User: Which surface of the target, a bacterial rhodanese-like domain-containing protein, does this nanobody cover?

Target: MKELSLEDILRQKTREFLASQLKISAPEFYRAWKEGKAIILDVRSREEANIVKIVPAIHIPLNELPDRWGELPKDKLIAVFCPGKIRAGLAYAFLKTKGFEKVRVLNASLEDLANLERP

Starting nanobody: EVQLVESGGGVVQPGGSLRLSCAASGFIMYRYRMSWVRQAPGKGPEWVSSIEGPIAIILYADSVKGRFTISRDNSKNTLYLQMNSLRPEDTALYYCAKEKPGRPGEIEYSSQGTLVTVSS

Co-folded model of the target and the binder:
């Protein structure tokens, strides 16, 4: 596993990067999660997570991630969640600099996650 | 036929614990928003906690955060409420509810309720 610099991440061609590497949809995430191949990383604050919990998520607030990234599995897809995706994008870039090859921004609201399998 | 059958109520001293159960039949519980609601004597219903969806999105009322834990066992189609650090103001009839699909907050079915009394 090779660590990328932030500059290396930024130099990727934008169209290919956005289309294939940055985001994952709720249905695509759910298929991988059911197979045990993906986890949610919730980077919301403790206050936000105490209000609305995502039970299977690993919860590491963004400001703690520089000290706690070692808790994350490197063999699974890490789908990073926050409501506006900005914090998730920062976590994505940070984790790429730490050698995580399978990281995506979870492109889903809490409502999207709650509605999975709803008739 | 949709049925919700709750159990686990009783009398407990302040600071004690109880675990409520709500067994569901007639629908797949994890596909919906399920809630615990309580009604104290002479009061209107008060929402306590909810769990929704296969991923299990959970919310709590401020009055119970840190003391109550909602959970479910999908293999038994059963909802639970673990109530710790109980206080006299938690005394109420507790019931579980299935909310209408796509309309959070609107109850479609509810159980009859189980009485929880917290007193010395």
């Amino acid at each position: 596993m090779k660590e990328l610099s932030l500059e290396d991440i930024l130099r990727q061609k934008t169209r290919e990067f956005l289309a294939s590497q940055l985001k994952i949809s709720a249905p695509e995430f759910y298929r991988a999660w059911k197979e045990g191949k993906a986890i949610i990383l919730d980077v919301r604050s403790r206050e936000e997570a105490n209000i609305v919990k995502i039970v299977p998520a690993i919860h590491i607030p963004l400001n703690e991630l520089p000290d706690r990234w070692g808790e994350l599995p490197k063999d699974k897809l890490i789908a990073v969640f926050c409501p506006g995706k900005i914090r998730a994008g920062l976590a994505y870039a940070f984790l790429k600099t730490k050698g995580f090859e399978k990281v995506r921004v979870l492109n889903a609201s809490l409502e999207d996650l709650a509605n999975l399998e709803r008739p | 036929e949709v049925q919700l059958v709750e159990s686990g109520g009783g009398v407990v001293q302040p600071g004690g614990s109880l675990r409520l159960s709500c067994a569901a039949s007639g629908f797949i519980m994890y596909r919906y928003r399920m809630s615990w609601v309580r009604q104290a004597p002479g009061k209107g219903p008060e929402w306590v906690s909810s769990i929704e969806g296969p991923i299990a999105i959970i919310l709590y009322a401020d009055s119970v955060k840190g003391r109550f834990t909602i959970s479910r066992d999908n293999s038994k189609n059963t909802l639970y409420l673990q109530m710790n650090s109980l206080r006299p103001e938690d005394t109420a009839l507790y019931y579980c509810a299935k909310e209408k699909p796509g309309r959070p907050g609107e109850i479609e079915y509810s159980s009859q309720g189980t009485l929880v009394t917290v007193s010395s």

Reply: It covers the target's loop from V52 to P56, the C-terminal stretch through A114, E117 and R118, and the nearby helix bearing Y30 and W33. Numbering runs sequentially along each chain, without an antibody scheme. Every structure and binding outcome here is computed rather than measured.

User: Each round is compared with the baseline, the best design so far. What does the binder mutation I57Y do to the strength of the complex?

Reply: It is predicted to weaken it greatly. Binder I57 rests against target I54 and A114, whereas the tyrosine variant has no reliable placement. A large, polar-tipped ring probably fits this aliphatic patch poorly. The starting design remains the baseline.

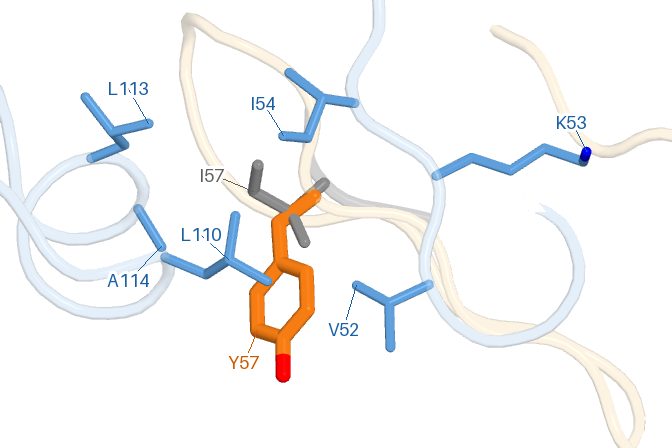
I57Y near target I54 and A114, with the old side chain gray, the new one orange and target residues blue. The close-ups each come from a single predicted structure, whose polar contacts are dashed; the discussion ignores those that don't recur across predictions.

User: Does the I55L variant enhance binding?

Reply: Yes, it enhances predicted binding. Both side chains touch target W33, P56 and L116, but leucine trades target Y30 for F29 and L113. Branching farther from the backbone may let it settle better into this hydrophobic pocket. I55L joins the baseline.

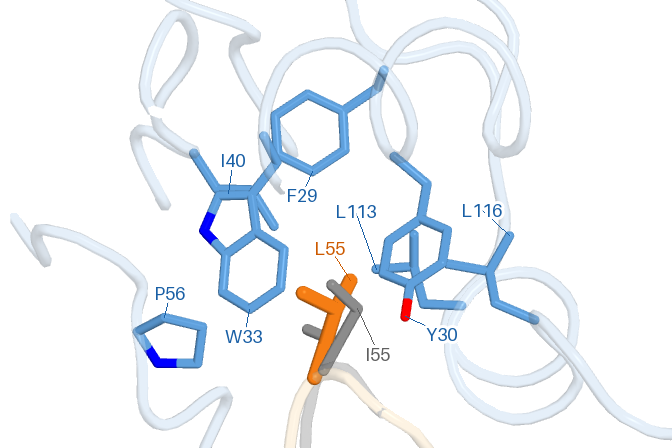
I55L among target F29, W33, P56, L113 and L116.

User: Which direction does binding move with I58L?

Reply: Predicted binding stays about flat. Leucine keeps the backbone hydrogen bond to target K53 and the contact with V55, and its extra packing against K53 brings no evident benefit. The baseline keeps I58.

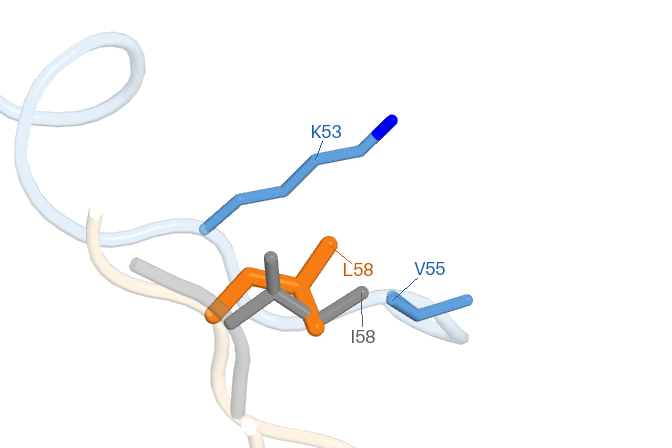
I58L beside target K53 and V55.

User: How is the thermodynamic favourability of binding affected by G102Y?

Reply: It goes up sharply in the predictions. Glycine only grazes target R118, while tyrosine lies against N115 and R118 and hydrogen-bonds to the backbone of R118 and P119. Its broad ring and hydrogen bonds plausibly secure the target's tail. G102Y is carried forward.

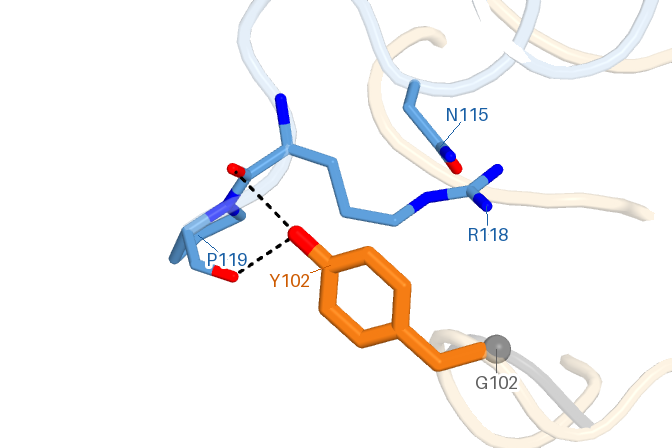
G102Y with target N115, R118 and P119.

User: Gain, loss or no change from I57L?

Reply: A large predicted loss. In this baseline, binder I57 meets target L110, L113 and A114; with leucine, no dependable binding arrangement emerges. The two side chains are equal in size, so shape may matter here. The baseline stands.

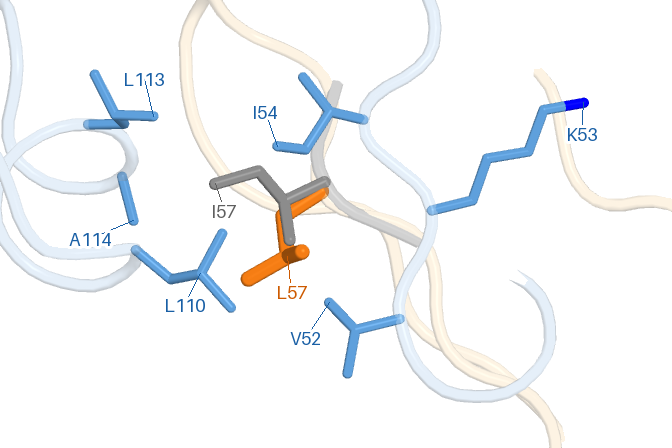
I57L overlaid on the baseline's pose, near target L110, L113 and A114.

User: What does G53I+L55I do to the strength of the complex?

Reply: It severely weakens the modelled complex, leaving its geometry uncertain. Binder G53 sits just within reach of target A114, so a side chain there might clash, and L55I undoes an earlier gain in the W33 pocket. The effects cannot be separated, and neither mutation is kept.

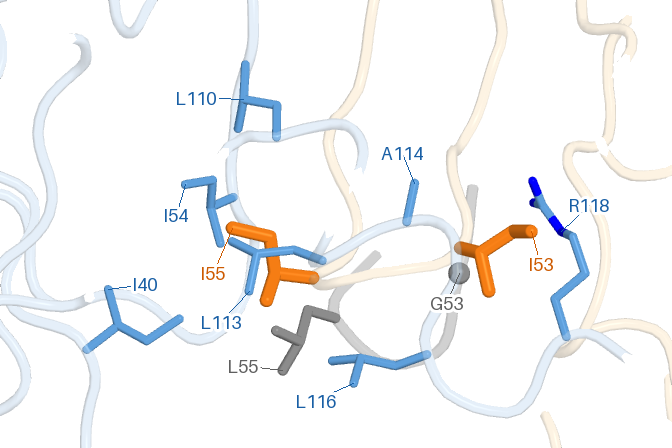
G53I+L55I overlaid on the baseline's pose, near target L113, A114 and L116.

User: Does R33D enhance binding?

Reply: No, it greatly reduces predicted binding. Binder R33 only brushes target R118, yet the aspartate variant finds no convincing position. That slight contact does not explain the loss, though reversing the charge might disturb the binder's own loops. R33 stays.

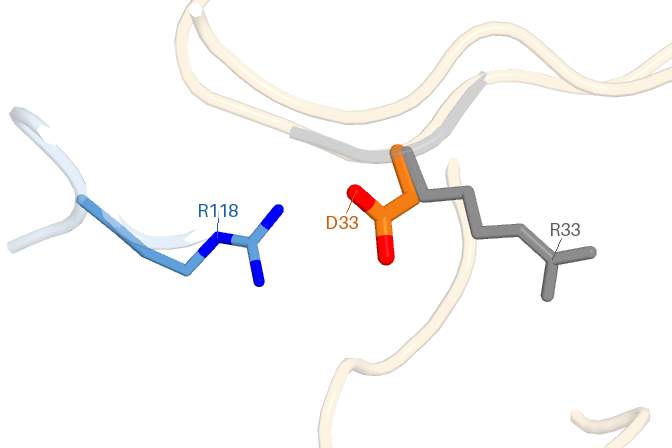
R33D overlaid on the baseline's pose, beside target R118.

User: Which way does binding move with I58L, now that the binder carries Y102?

Reply: Essentially nowhere, according to the prediction. Leucine again adds contact with target K53 while preserving the backbone hydrogen bond and the packing against V55. The baseline is unchanged.

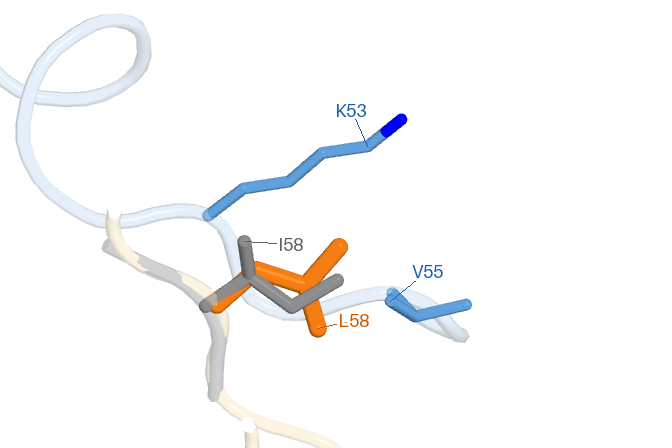
I58L next to target K53 and V55.

User: How does I57L+I58L affect the favourability of binding?

Reply: Computed favourability goes up. Binder L57 keeps target L110 and A114 and exchanges L113 for I54, while L58 adds its contact with target K53. Separately, I57L is strongly unfavourable and I58L neutral, so the benefit belongs to the pair. The neighbours may adjust to each other, although the contacts do not show how. Both enter the baseline.

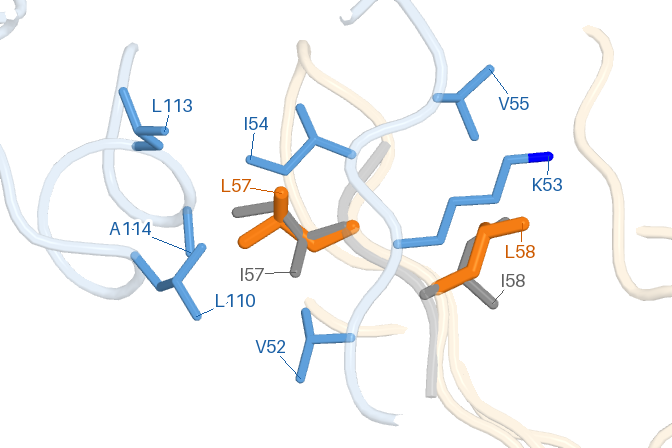
I57L+I58L with target K53, I54, V55, L110 and A114.

User: Gain, loss or no change from L58R?

Reply: A heavy predicted loss, with no trustworthy placement of the binder. Its L58 lies against target K53 and V55. Arginine would bring positive charge near that lysine and offer the valine a poorer hydrophobic partner. L58 is retained.

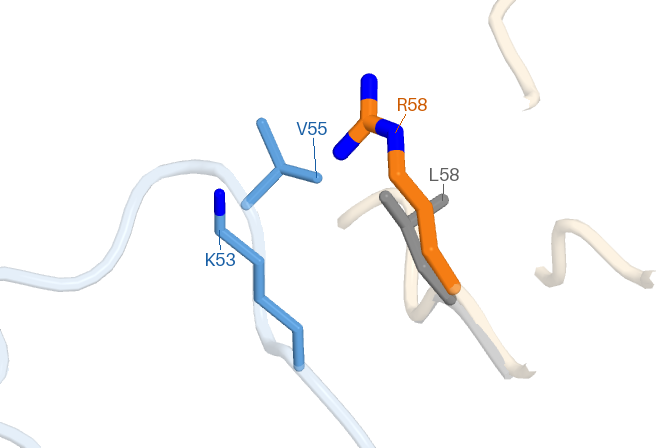
L58R overlaid on the baseline's pose, beside target K53 and V55.

User: What does Y30K+L55I do to the strength of the complex?

Reply: It weakens it in the model. Binder Y30 packs against and hydrogen-bonds to target E117, where lysine forms a salt bridge instead. Binder I55 touches target Y30 in place of L113, and binder Y102 loses its hydrogen bond to the target's R118 backbone. The earlier preference for L55 suggests that reverting it contributes, but lysine's share is unknown. The baseline holds.

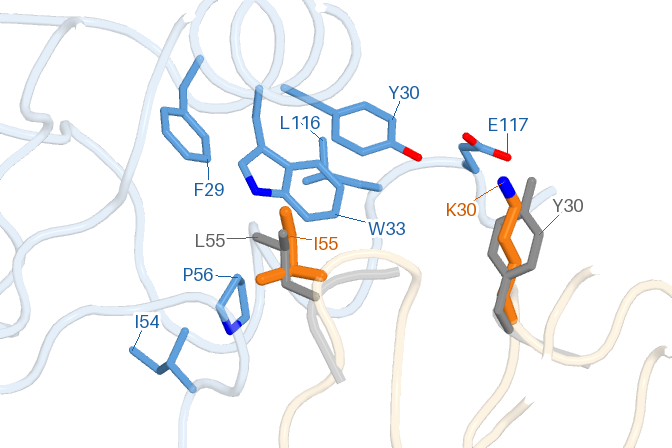
Y30K+L55I with target Y30, W33, P56, L116 and E117.

User: Does the L57F variant enhance binding?

Reply: No, predicted binding falls steeply. Binder L57 fits among target I54, L110 and A114, while the phenylalanine variant cannot be placed with confidence. Together with the tyrosine result, this suggests too little room for an aromatic ring. L57 remains.

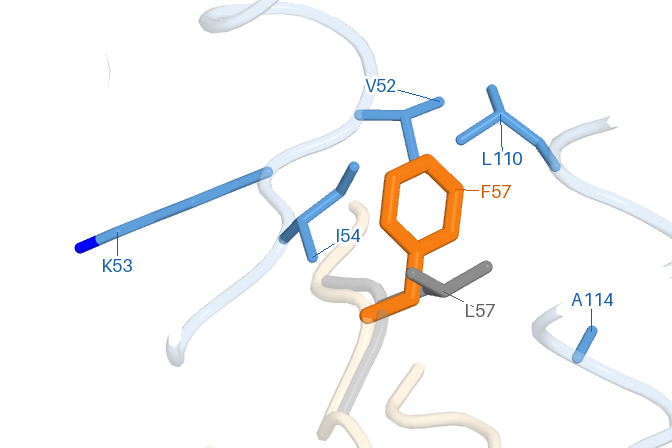
L57F overlaid on the baseline's pose, near target I54, L110 and A114.

User: Which direction does binding move with G53V+L59F?

Reply: Far downward in the prediction, with no well-defined complex. Valine could crowd the spot where binder G53 approaches target A114, or phenylalanine could spoil the fit of binder L59 against target V52. Neither is tested alone, and neither is adopted.

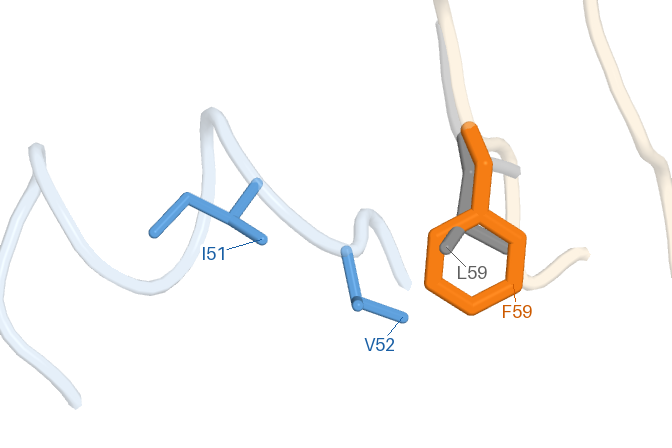
L59F overlaid on the baseline's pose, near target I51 and V52.

User: How is the favourability of binding affected by L58V+Y102L?

Reply: It is predicted to go down a long way. Binder V58 has no stable hold on the target, and L102 merely skims target A26 and D112, giving up tyrosine's contacts with the tail. Binder R31 also loses its backbone hydrogen bond to target R118, while binder L55 and P101 come away from target P56 and R118, respectively. The whole binder appears to shift, and either mutation could be responsible. Both are dropped.

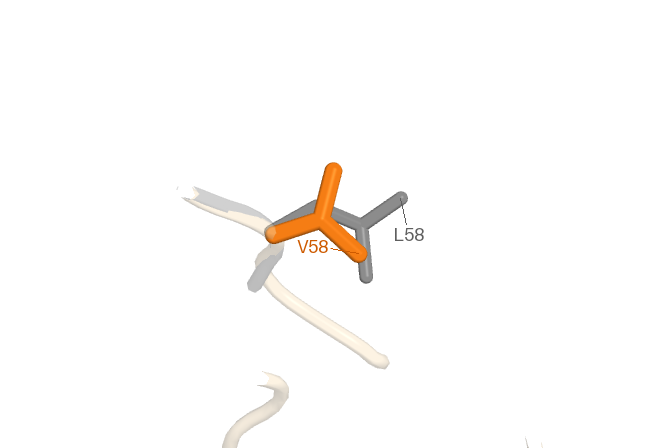
L58V, with the earlier binder overlaid on the new pose.

User: Gain, loss or no change from E52V?

Reply: A predicted loss. Valine still touches target A114 but cannot make glutamate's salt bridge with target R118. Losing that charge pair probably outweighs a new contact between binder L57 and target V52. The baseline keeps E52.

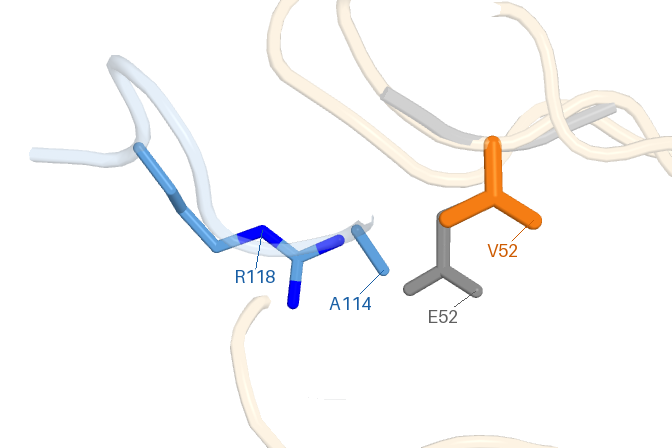
E52V beside target A114 and R118.

User: What does R31K+L58I do to the strength of the complex?

Reply: It is expected to weaken it. Binder K31 preserves the salt bridge to target E117 and the backbone hydrogen bond to R118, and adds contact with P119. Binder I58 keeps its backbone bond but no longer packs against target K53. The variant recreates the L57 and I58 pairing that fares poorly earlier, a plausible cause, though R31K may contribute too. Neither is carried forward.

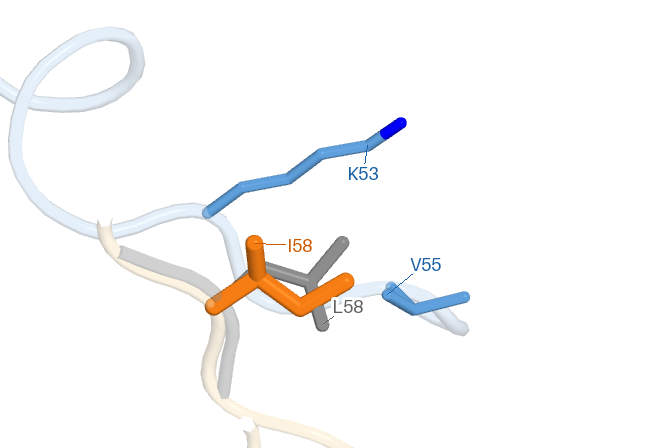
L58I beside target K53 and V55.

User: Does Y30N+L55W enhance binding?

Reply: No, it strongly reduces modelled binding and leaves the binder's position unresolved. Tryptophan may overfill the space binder L55 occupies among target W33, P56, L113 and L116, while asparagine may be too short to replace tyrosine against target E117. Their separate costs are unknown, and the baseline stands.

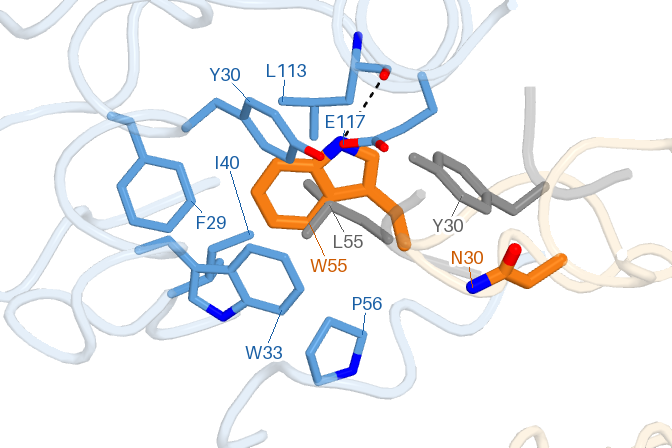
Y30N+L55W with target W33, P56, L113 and E117.

User: Which way does binding move with L58D?

Reply: Sharply downward in the prediction, with no credible bound arrangement. Aspartate might seem a natural partner for target K53, but it removes leucine's nonpolar surface against K53 and V55. Since arginine also fares badly, hydrophobic packing seems to matter more here than charge. L58 stays.

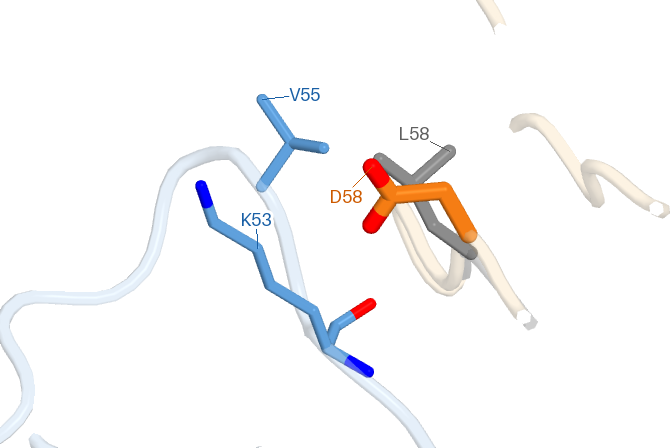
L58D overlaid on the baseline's pose, near target K53 and V55.

User: How does R31W affect the thermodynamic favourability of binding?

Reply: Predicted favourability drops greatly, and no reliable complex emerges. Binder R31 lies against target E117, forms a salt bridge with it and makes a backbone hydrogen bond to R118. Tryptophan removes the charge, and its bulk may disrupt the other contacts. R31 is kept.

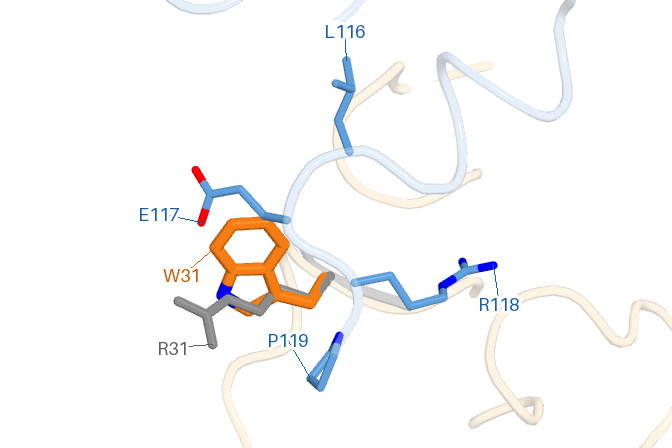
R31W overlaid on the baseline's pose, near target E117, R118 and P119.

User: Which design is best overall?

Reply: The one carrying I55L+I57L+I58L+G102Y, which has a confidently modelled interface and is predicted to bind far better than the start.

Its sequence: EVQLVESGGGVVQPGGSLRLSCAASGFIMYRYRMSWVRQAPGKGPEWVSSIEGPLALLLYADSVKGRFTISRDNSKNTLYLQMNSLRPEDTALYYCAKEKPYRPGEIEYSSQGTLVTVSS

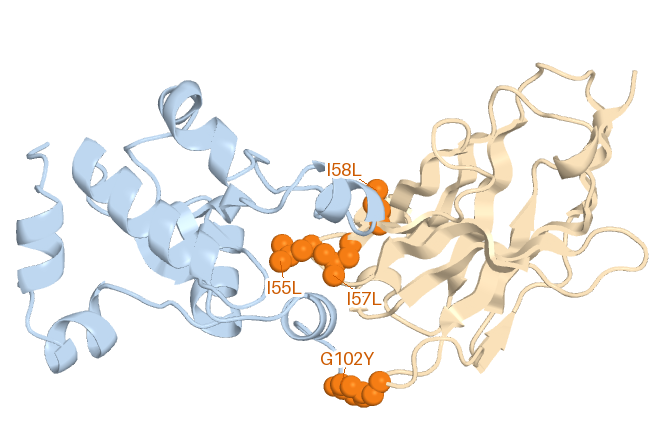
The whole final complex, with the target pale blue, the binder pale orange and side chains that differ from the start as orange spheres.

User: What does this target want from a binder?

Reply: The predictions favor medium-sized aliphatic side chains along the target's hydrophobic surface. Binder L55 occupies the pocket of target W33, P56, L113 and L116. Binder L57 meets target I54, L110 and A114, but is favored only alongside L58. Backbone hydrogen bonds from binder A56 and L58 to target V55 and K53 align this segment.

At the target's tail, they favor complementary charges and hydrogen-bonding aromatics: binder Y30 and a positive residue at 31 facing target E117, a negative residue at 52 facing target R118, and tyrosine at 102 reaching target N115, R118 and P119.

They disfavor aromatic rings at binder position 57, either charge at 58, tryptophan at 31, aspartate at 33 and loss of the salt bridge at 52. Larger residues at 53, 55 and 59 also look risky, although that evidence comes only from paired mutations.